The target is a DUF3617 domain-containing protein from Sandarakinorhabdus.

Target sequence: MRAVLMLVAGVSGTVHAAESPVTPGKWQTTTMVQSMTIPNMPPEMARRMMGKPINTTICITPKDAAAGPRDVIAKSNGACRYRSFSAAAGRISAVMECKAGTPTPQVIAIAGSYGPTAYDIRSKMSGGAVQSVSRTLGKRLGPC

Starting nanobody binder, numbered sequentially: EVQLVESGGGLVQAGGSLRLSCVASGISFPFFASAWYRQPPGNERDWVATITYNKIEYADSVKGRFTVSRDNAKNTLYLQMNSLEPEDTATYYCWDILFFIWGQGTLVTVSS

The predicted pose of the binder on its target:
């Protein structure tokens, strides 16, 4: 029977409602770098770079929300690729690798929670040019 | 707002030179781990060069012709491109690796 074909068509990389639960609008993003190592960087400079949270405001469009968190890598247009990706029931876990001209690729692992008006993502960078641990908080402020 | 803005692209004849700039705003100490990429028309984004603190690495295709530099006082990353070839035609992007921020790109067209 043709029921199997409908399920396969639904997994062509399009975002399901559960995988794109963020509401479009104006969002405040706060990033805190909790630790980092860049080869040959003096420790005092690294400490200054970790001194304050980094705040930014972005507009998440209906198109961006519909595309969902998997589509983050699309902005790299092939510079990065997923090793793994899972986003369901308000939880995300993903591992990306990016070419950065180093003997090993830059690896970025993310995990956390997301919902219509907030997200809380932890990031770990390893390999490549940077080792770091950071936390990113998002909060929806309203319409753009 | 945190953003990276590339500029300095344009049309140039083969053998010519251009200097691209990437200006960061809204973050402290940009470009201590960052890279230049380029996207030829109809293709994926290719790696060009990476700067990590005081070390710079280049793709083989640009080595000896392109030079990366950073001006901390201006929060600006530069790509000096010399001896340009038609194969260098692409939209050029800067990427801050530590903060995972891409610029919007600047188009370079090298005519034969």

All structures and binding outcomes here are computed predictions, untested by experiment.

What happens to affinity when T50A/F100Y enters the binder, whose Thr50 hydrogen-bonds to the target's Ala100 backbone and whose Phe100 touches target Met96?

Predicted affinity falls sharply, and no reliable binding arrangement emerges. Alanine lacks threonine's hydroxyl, so a lost hydrogen bond may contribute, though this variant cannot separate the substitutions.

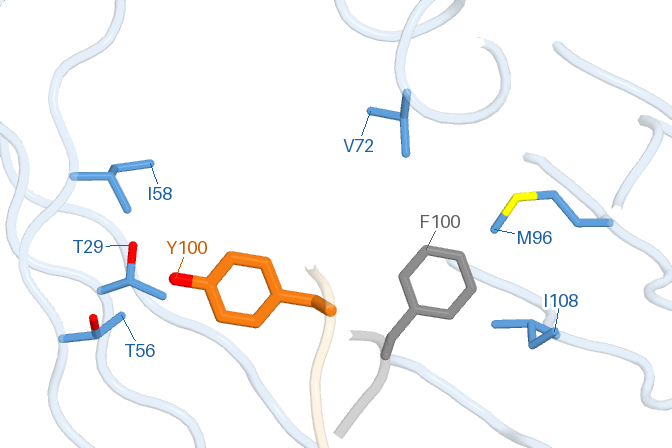
F100Y overlaid on the incumbent's pose near target Met96 and Ile108, with the old side chain gray, the new orange and target residues blue. Dashes in these pictures mark polar contacts in a single prediction; only those that persist from model to model count as bonds in the text.

Is A33D/T52P likely to hurt the interaction, given that binder Ala33 grazes target Ile38 and Val130, and binder Thr52 rests against target Ala129?

Yes, it is predicted to hurt badly. No convincing complex forms. Aspartate may bury a charge among nonpolar groups, while proline could distort CDR2.

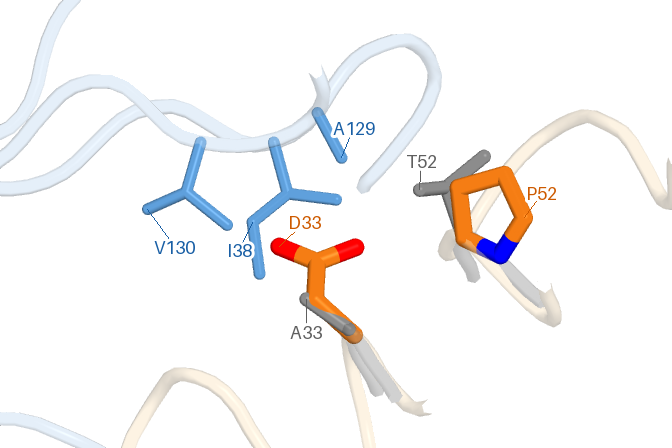
A33D/T52P overlaid on the incumbent's pose near target Ile38, Ala129 and Val130.

Is binding worse or better with Y53F/F100Y, where binder Tyr53 lies against target Asn40, Met41, Pro42 and Met45, and binder Phe100 against target Met96?

Neither; predicted binding is about unchanged, so the starting design remains the incumbent. Binder Phe53 keeps the same partners, Tyr100 adds target Ile108, and binder Asp46 gains a salt bridge to target Lys99. The hydroxyl at 53 seems dispensable, and tolerance of F100Y points toward T50A as the earlier problem.

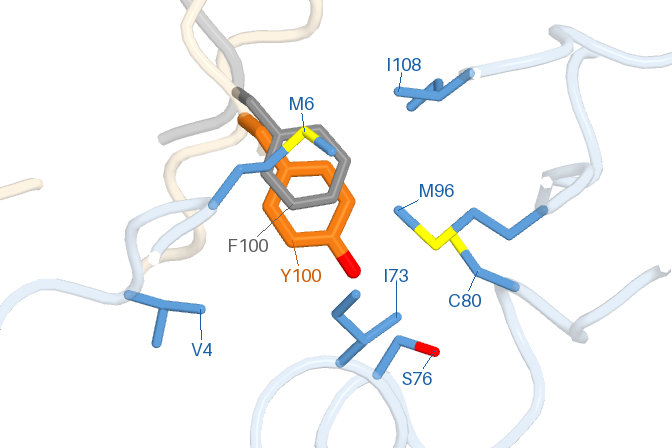
F100Y near target Ile73, Met96 and Ile108.

What's the verdict on Y53K/I97F, which replaces that same binder tyrosine and an isoleucine touching target Gln106 and Val130?

Unfavourable, with much weaker binding expected. The binder cannot be placed reliably. Lysine may cover the methionine-rich patch poorly, and phenylalanine may be too bulky at 97.

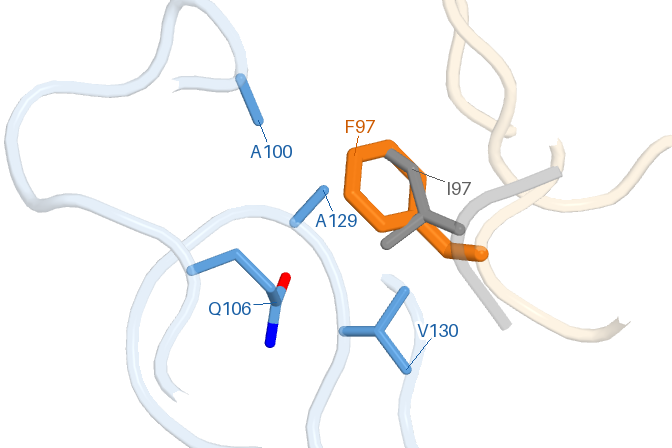
I97F overlaid on the incumbent's pose near target Gln106 and Val130.

What happens to affinity with T52F/L98D, at binder positions contacting target Ala129 and Met36, respectively?

Modelled affinity falls steeply. The binder docks differently, with Phe52 against target Met1, Val33, Met36, Met49 and Ile54, and its Asp98 hydrogen-bonding to the backbone of target Met1 and Arg2. Bulk at 52 or charge beside a methionine may disfavour the original fit.

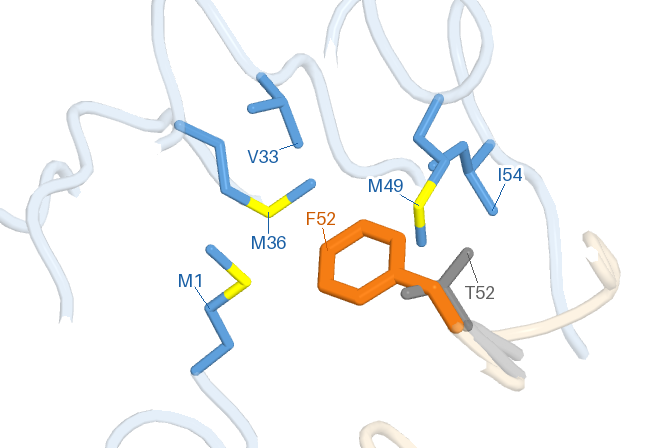
T52F near target Met1, Val33 and Met36, with the incumbent overlaid on the variant's pose.

Is F29Y/E57R likely to hurt, when binder Phe29 leans on target Arg48 and Met49, and binder Glu57 only brushes target Gly101 and Thr102?

No, it is predicted to help, and this variant becomes the incumbent. Binder Tyr29 keeps both partners and Arg57 settles against target Thr102, while contact with target Val130 passes from binder Ile97 to Ala33. Arginine's reach or tyrosine's polar tip could explain the gain.

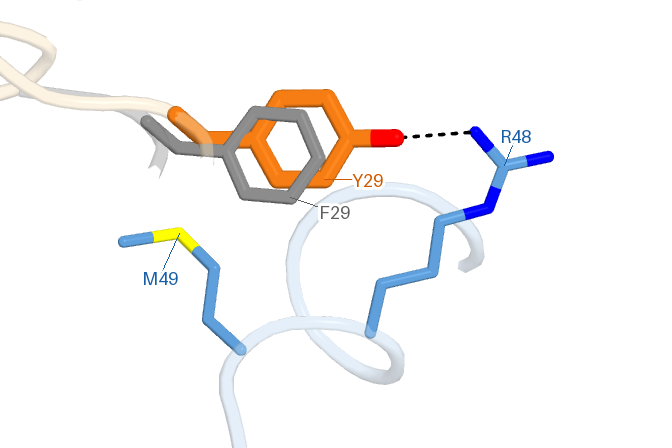
F29Y beside target Arg48 and Met49.

Is binding worse or better with T50F/Y53N, which replaces the binder's hydrogen-bond partner for target Ala100 and its ring against target Asn40, Met41 and Pro42?

Far worse, by prediction. Binder Phe50 touches target Ala100 without the hydrogen bond, and binder Asn53 bonds to the target's Asn40 backbone and touches Met41. Losing the hydroxyl and the broad ring probably outweighs a new salt bridge from binder Glu44 to target Lys99.

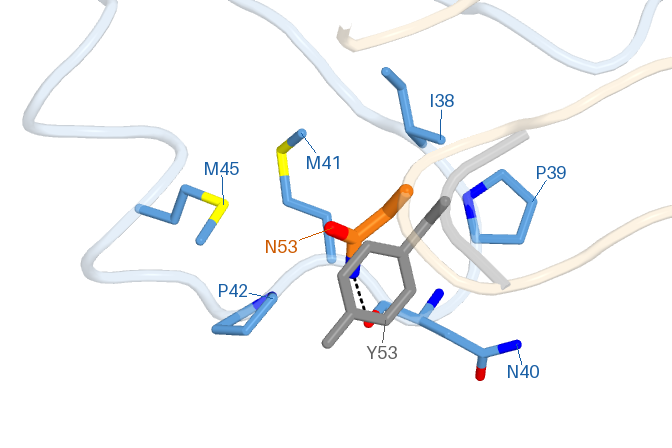
Y53N near target Asn40, Met41 and Pro42.

What's the verdict on Y29F/T52R, where binder Tyr29 meets target Arg48 and Met49, and binder Thr52 meets target Ala129?

Unfavourable: computed binding is much weaker. The binder shifts, leaving its Phe29 without a steady partner and its Arg52 hydrogen-bonded to the backbone of target Arg48 and Lys52. Since phenylalanine at 29 suited the starting pose, the long, charged arginine is the likelier cause.

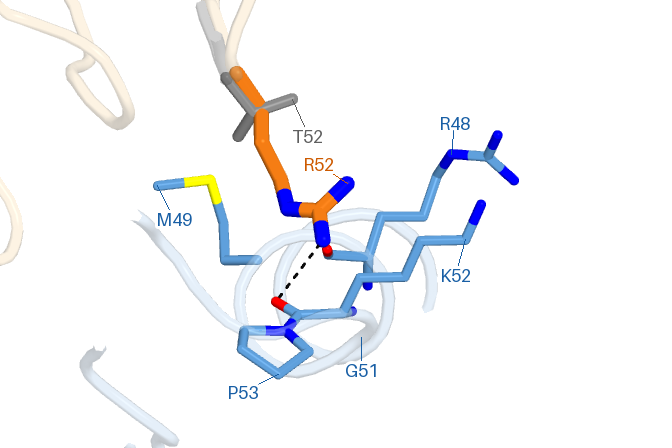
T52R near target Arg48, Met49 and Lys52, with the incumbent overlaid on the variant's pose.

What happens to affinity when W95E/L98Y alters CDR3, where binder Trp95 covers target Cys80 and Cys98, and binder Leu98 touches target Met36?

Predicted affinity drops greatly, and the binder's placement is uncertain. Glutamate puts a charge where a large ring met nonpolar surface, which is plausibly costly, and tyrosine may crowd position 98.

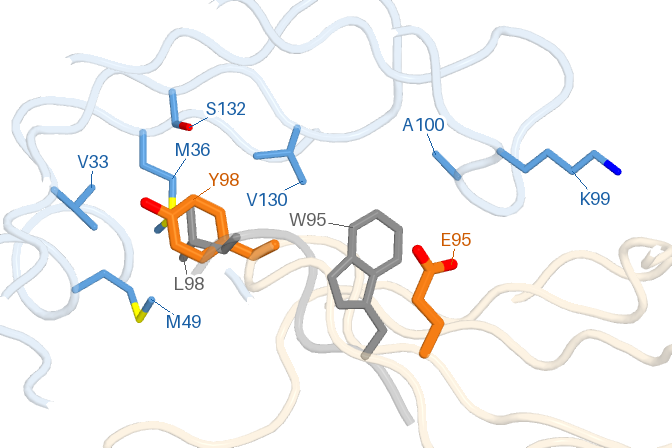
W95E/L98Y with target Val33, Met36 and Lys99.

Is I97L/L98G likely to hurt, with binder Ile97 against target Gln106 and binder Leu98 against target Met36?

Yes, severe weakening is expected. No dependable pose results. Glycine removes a hydrophobic side chain and may loosen CDR3, though altered branching at 97 could also matter.

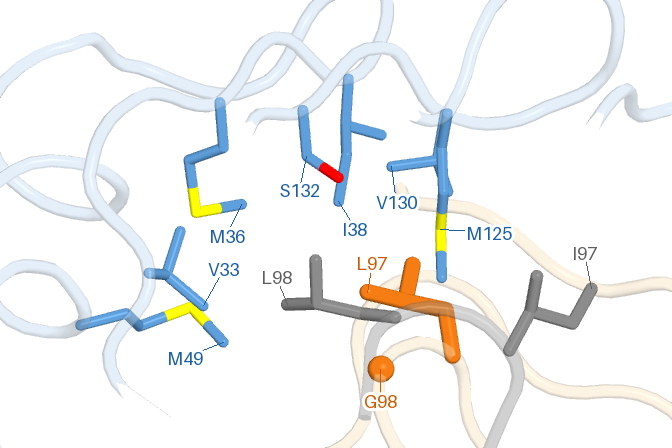
I97L/L98G overlaid on the incumbent's pose near target Val33, Met36 and Val130.

Is binding worse or better with Y53N/N54S, where binder Tyr53 spans target Asn40 to Pro42 and binder Asn54 scarcely reaches target Asn40?

Much worse in the model. Binder Asn53 hydrogen-bonds to the backbone of target Pro39 and Asn40, while binder Ser54 stays peripheral. These bonds apparently cannot replace the ring's packing.

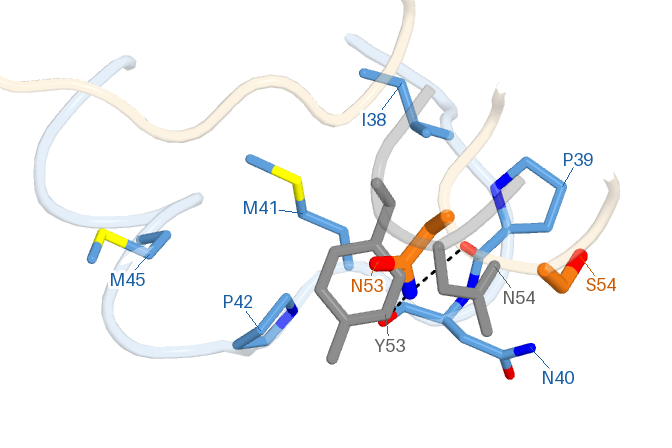
Y53N/N54S near target Pro39, Asn40 and Met41.

What's the verdict on Y53W/F100R, which exchanges that binder tyrosine and a phenylalanine now touching target Met96 and Ile108?

Favourable: predicted binding improves, making this the incumbent. Binder Trp53 covers target Asn40, Met41, Pro42 and Met45 and hydrogen-bonds to the Asn40 backbone. Binder Arg100 lies along target Ile108 and Met125 and hydrogen-bonds to target Ser123 and Thr136. Both combine packing with polar bonding, so either may drive the gain.

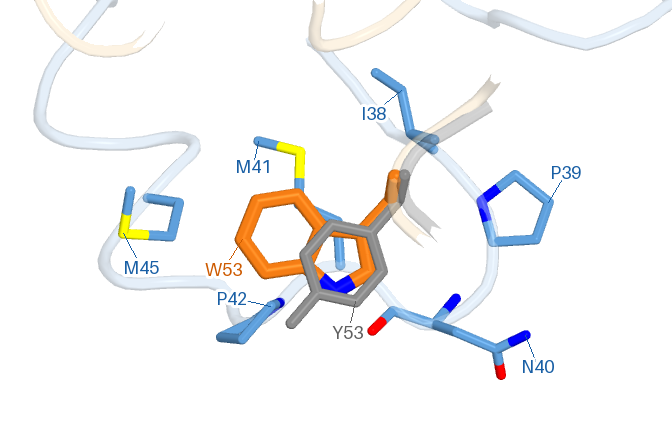
Y53W beside target Asn40, Met41, Pro42 and Met45.

What happens to affinity with L98N/F99L, given that both binder residues touch target Val33, with Leu98 also reaching target Met36, and Phe99 target Thr31, Met49 and Ile54?

Computed affinity falls a long way. In an altered pose, binder Asn98 meets target Ile54 and binder Leu99 has no lasting contact. The polar amide and smaller leucine probably cover this hydrophobic patch poorly.

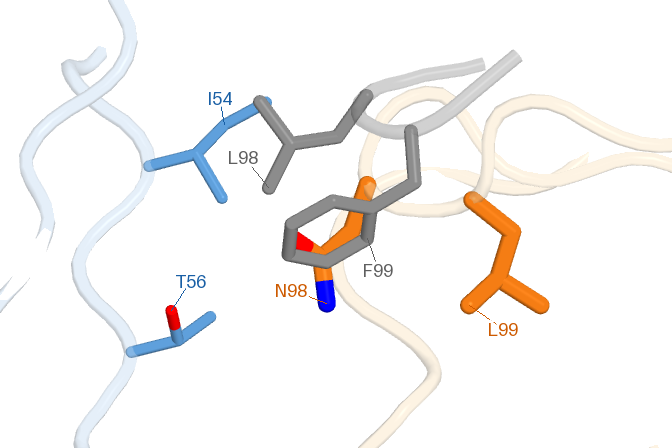
L98N/F99L near target Ile54 and Thr56, with the incumbent overlaid on the variant's pose.

Is F32H/I97T likely to hurt, when binder Phe32 sits among target Met41, Met45 and Met49, and binder Ile97 skims target Gln106 and Met125?

Yes, the predicted loss is large. Binder His32 finds no stable partner, Thr97 touches target Met125, and the binder's N-terminus loses contacts with target Ile54 and Thr57. The more polar histidine likely suits the methionine cluster poorly, although its effect is not isolated.

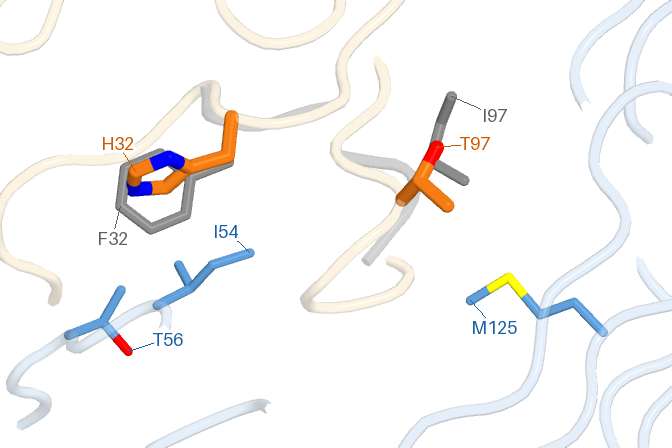
F32H/I97T with target Ile54, Thr56 and Met125, the incumbent overlaid on the variant's pose.

Is binding worse or better with L98M/F99Y, at the binder pair covering target Thr31, Val33, Met36, Met49 and Ile54?

It is predicted to be far worse. Binder Met98 keeps its partners and adds target Ser132, while binder Tyr99 retains target Met49 and Ile54 but loses Thr31 and Val33. The added hydroxyl may fit poorly, but these modest contact changes do not fully explain so large a drop.

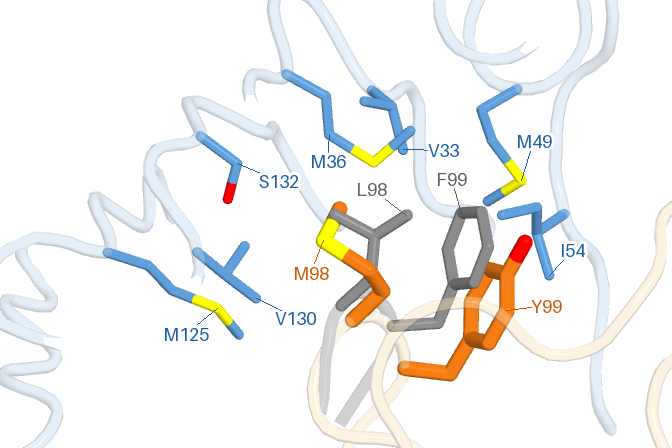
L98M/F99Y near target Val33, Met36, Met49 and Ile54.

The best design carries F29Y/Y53W/E57R/F100R and is predicted to bind far better than the start, with a confidently modelled interface.

Final sequence: EVQLVESGGGLVQAGGSLRLSCVASGISYPFFASAWYRQPPGNERDWVATITWNKIRYADSVKGRFTVSRDNAKNTLYLQMNSLEPEDTATYYCWDILFRIWGQGTLVTVSS

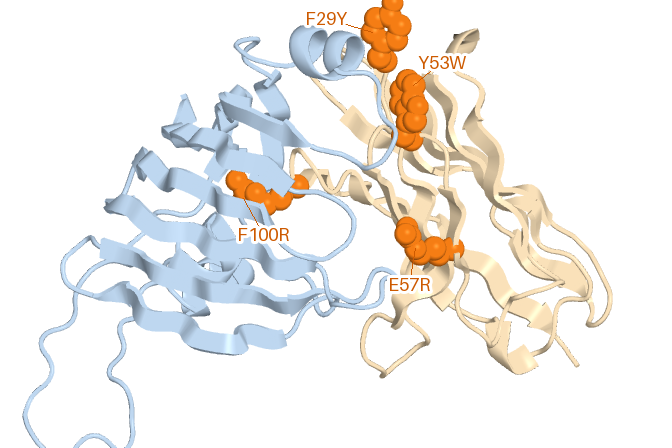
The final complex, with the target pale blue, the binder pale orange and substituted side chains as orange spheres.

The predictions favour a binder that covers this target's methionine-rich surface with Phe32, Leu98, Phe99 and an aromatic ring at 53, with its Trp95 against target Cys98. They also favour side chains that both pack and hydrogen-bond: in the final model, binder Tyr29 bonds to target Arg48, Trp53 to the target's Asn40 backbone, and Arg100 to target Ser123 and Thr136. Binder Arg57 adds contact with target Gly101 and Thr102, and small threonines appear to suit binder positions 50 and 52.

Changes to avoid in the binder appear to be removing the hydroxyl at 50, placing bulk or proline at 52, losing the ring at 53, and adding polarity at 32, 95, 98 or 99. Because the substitutions come in pairs, each of these preferences remains an inference.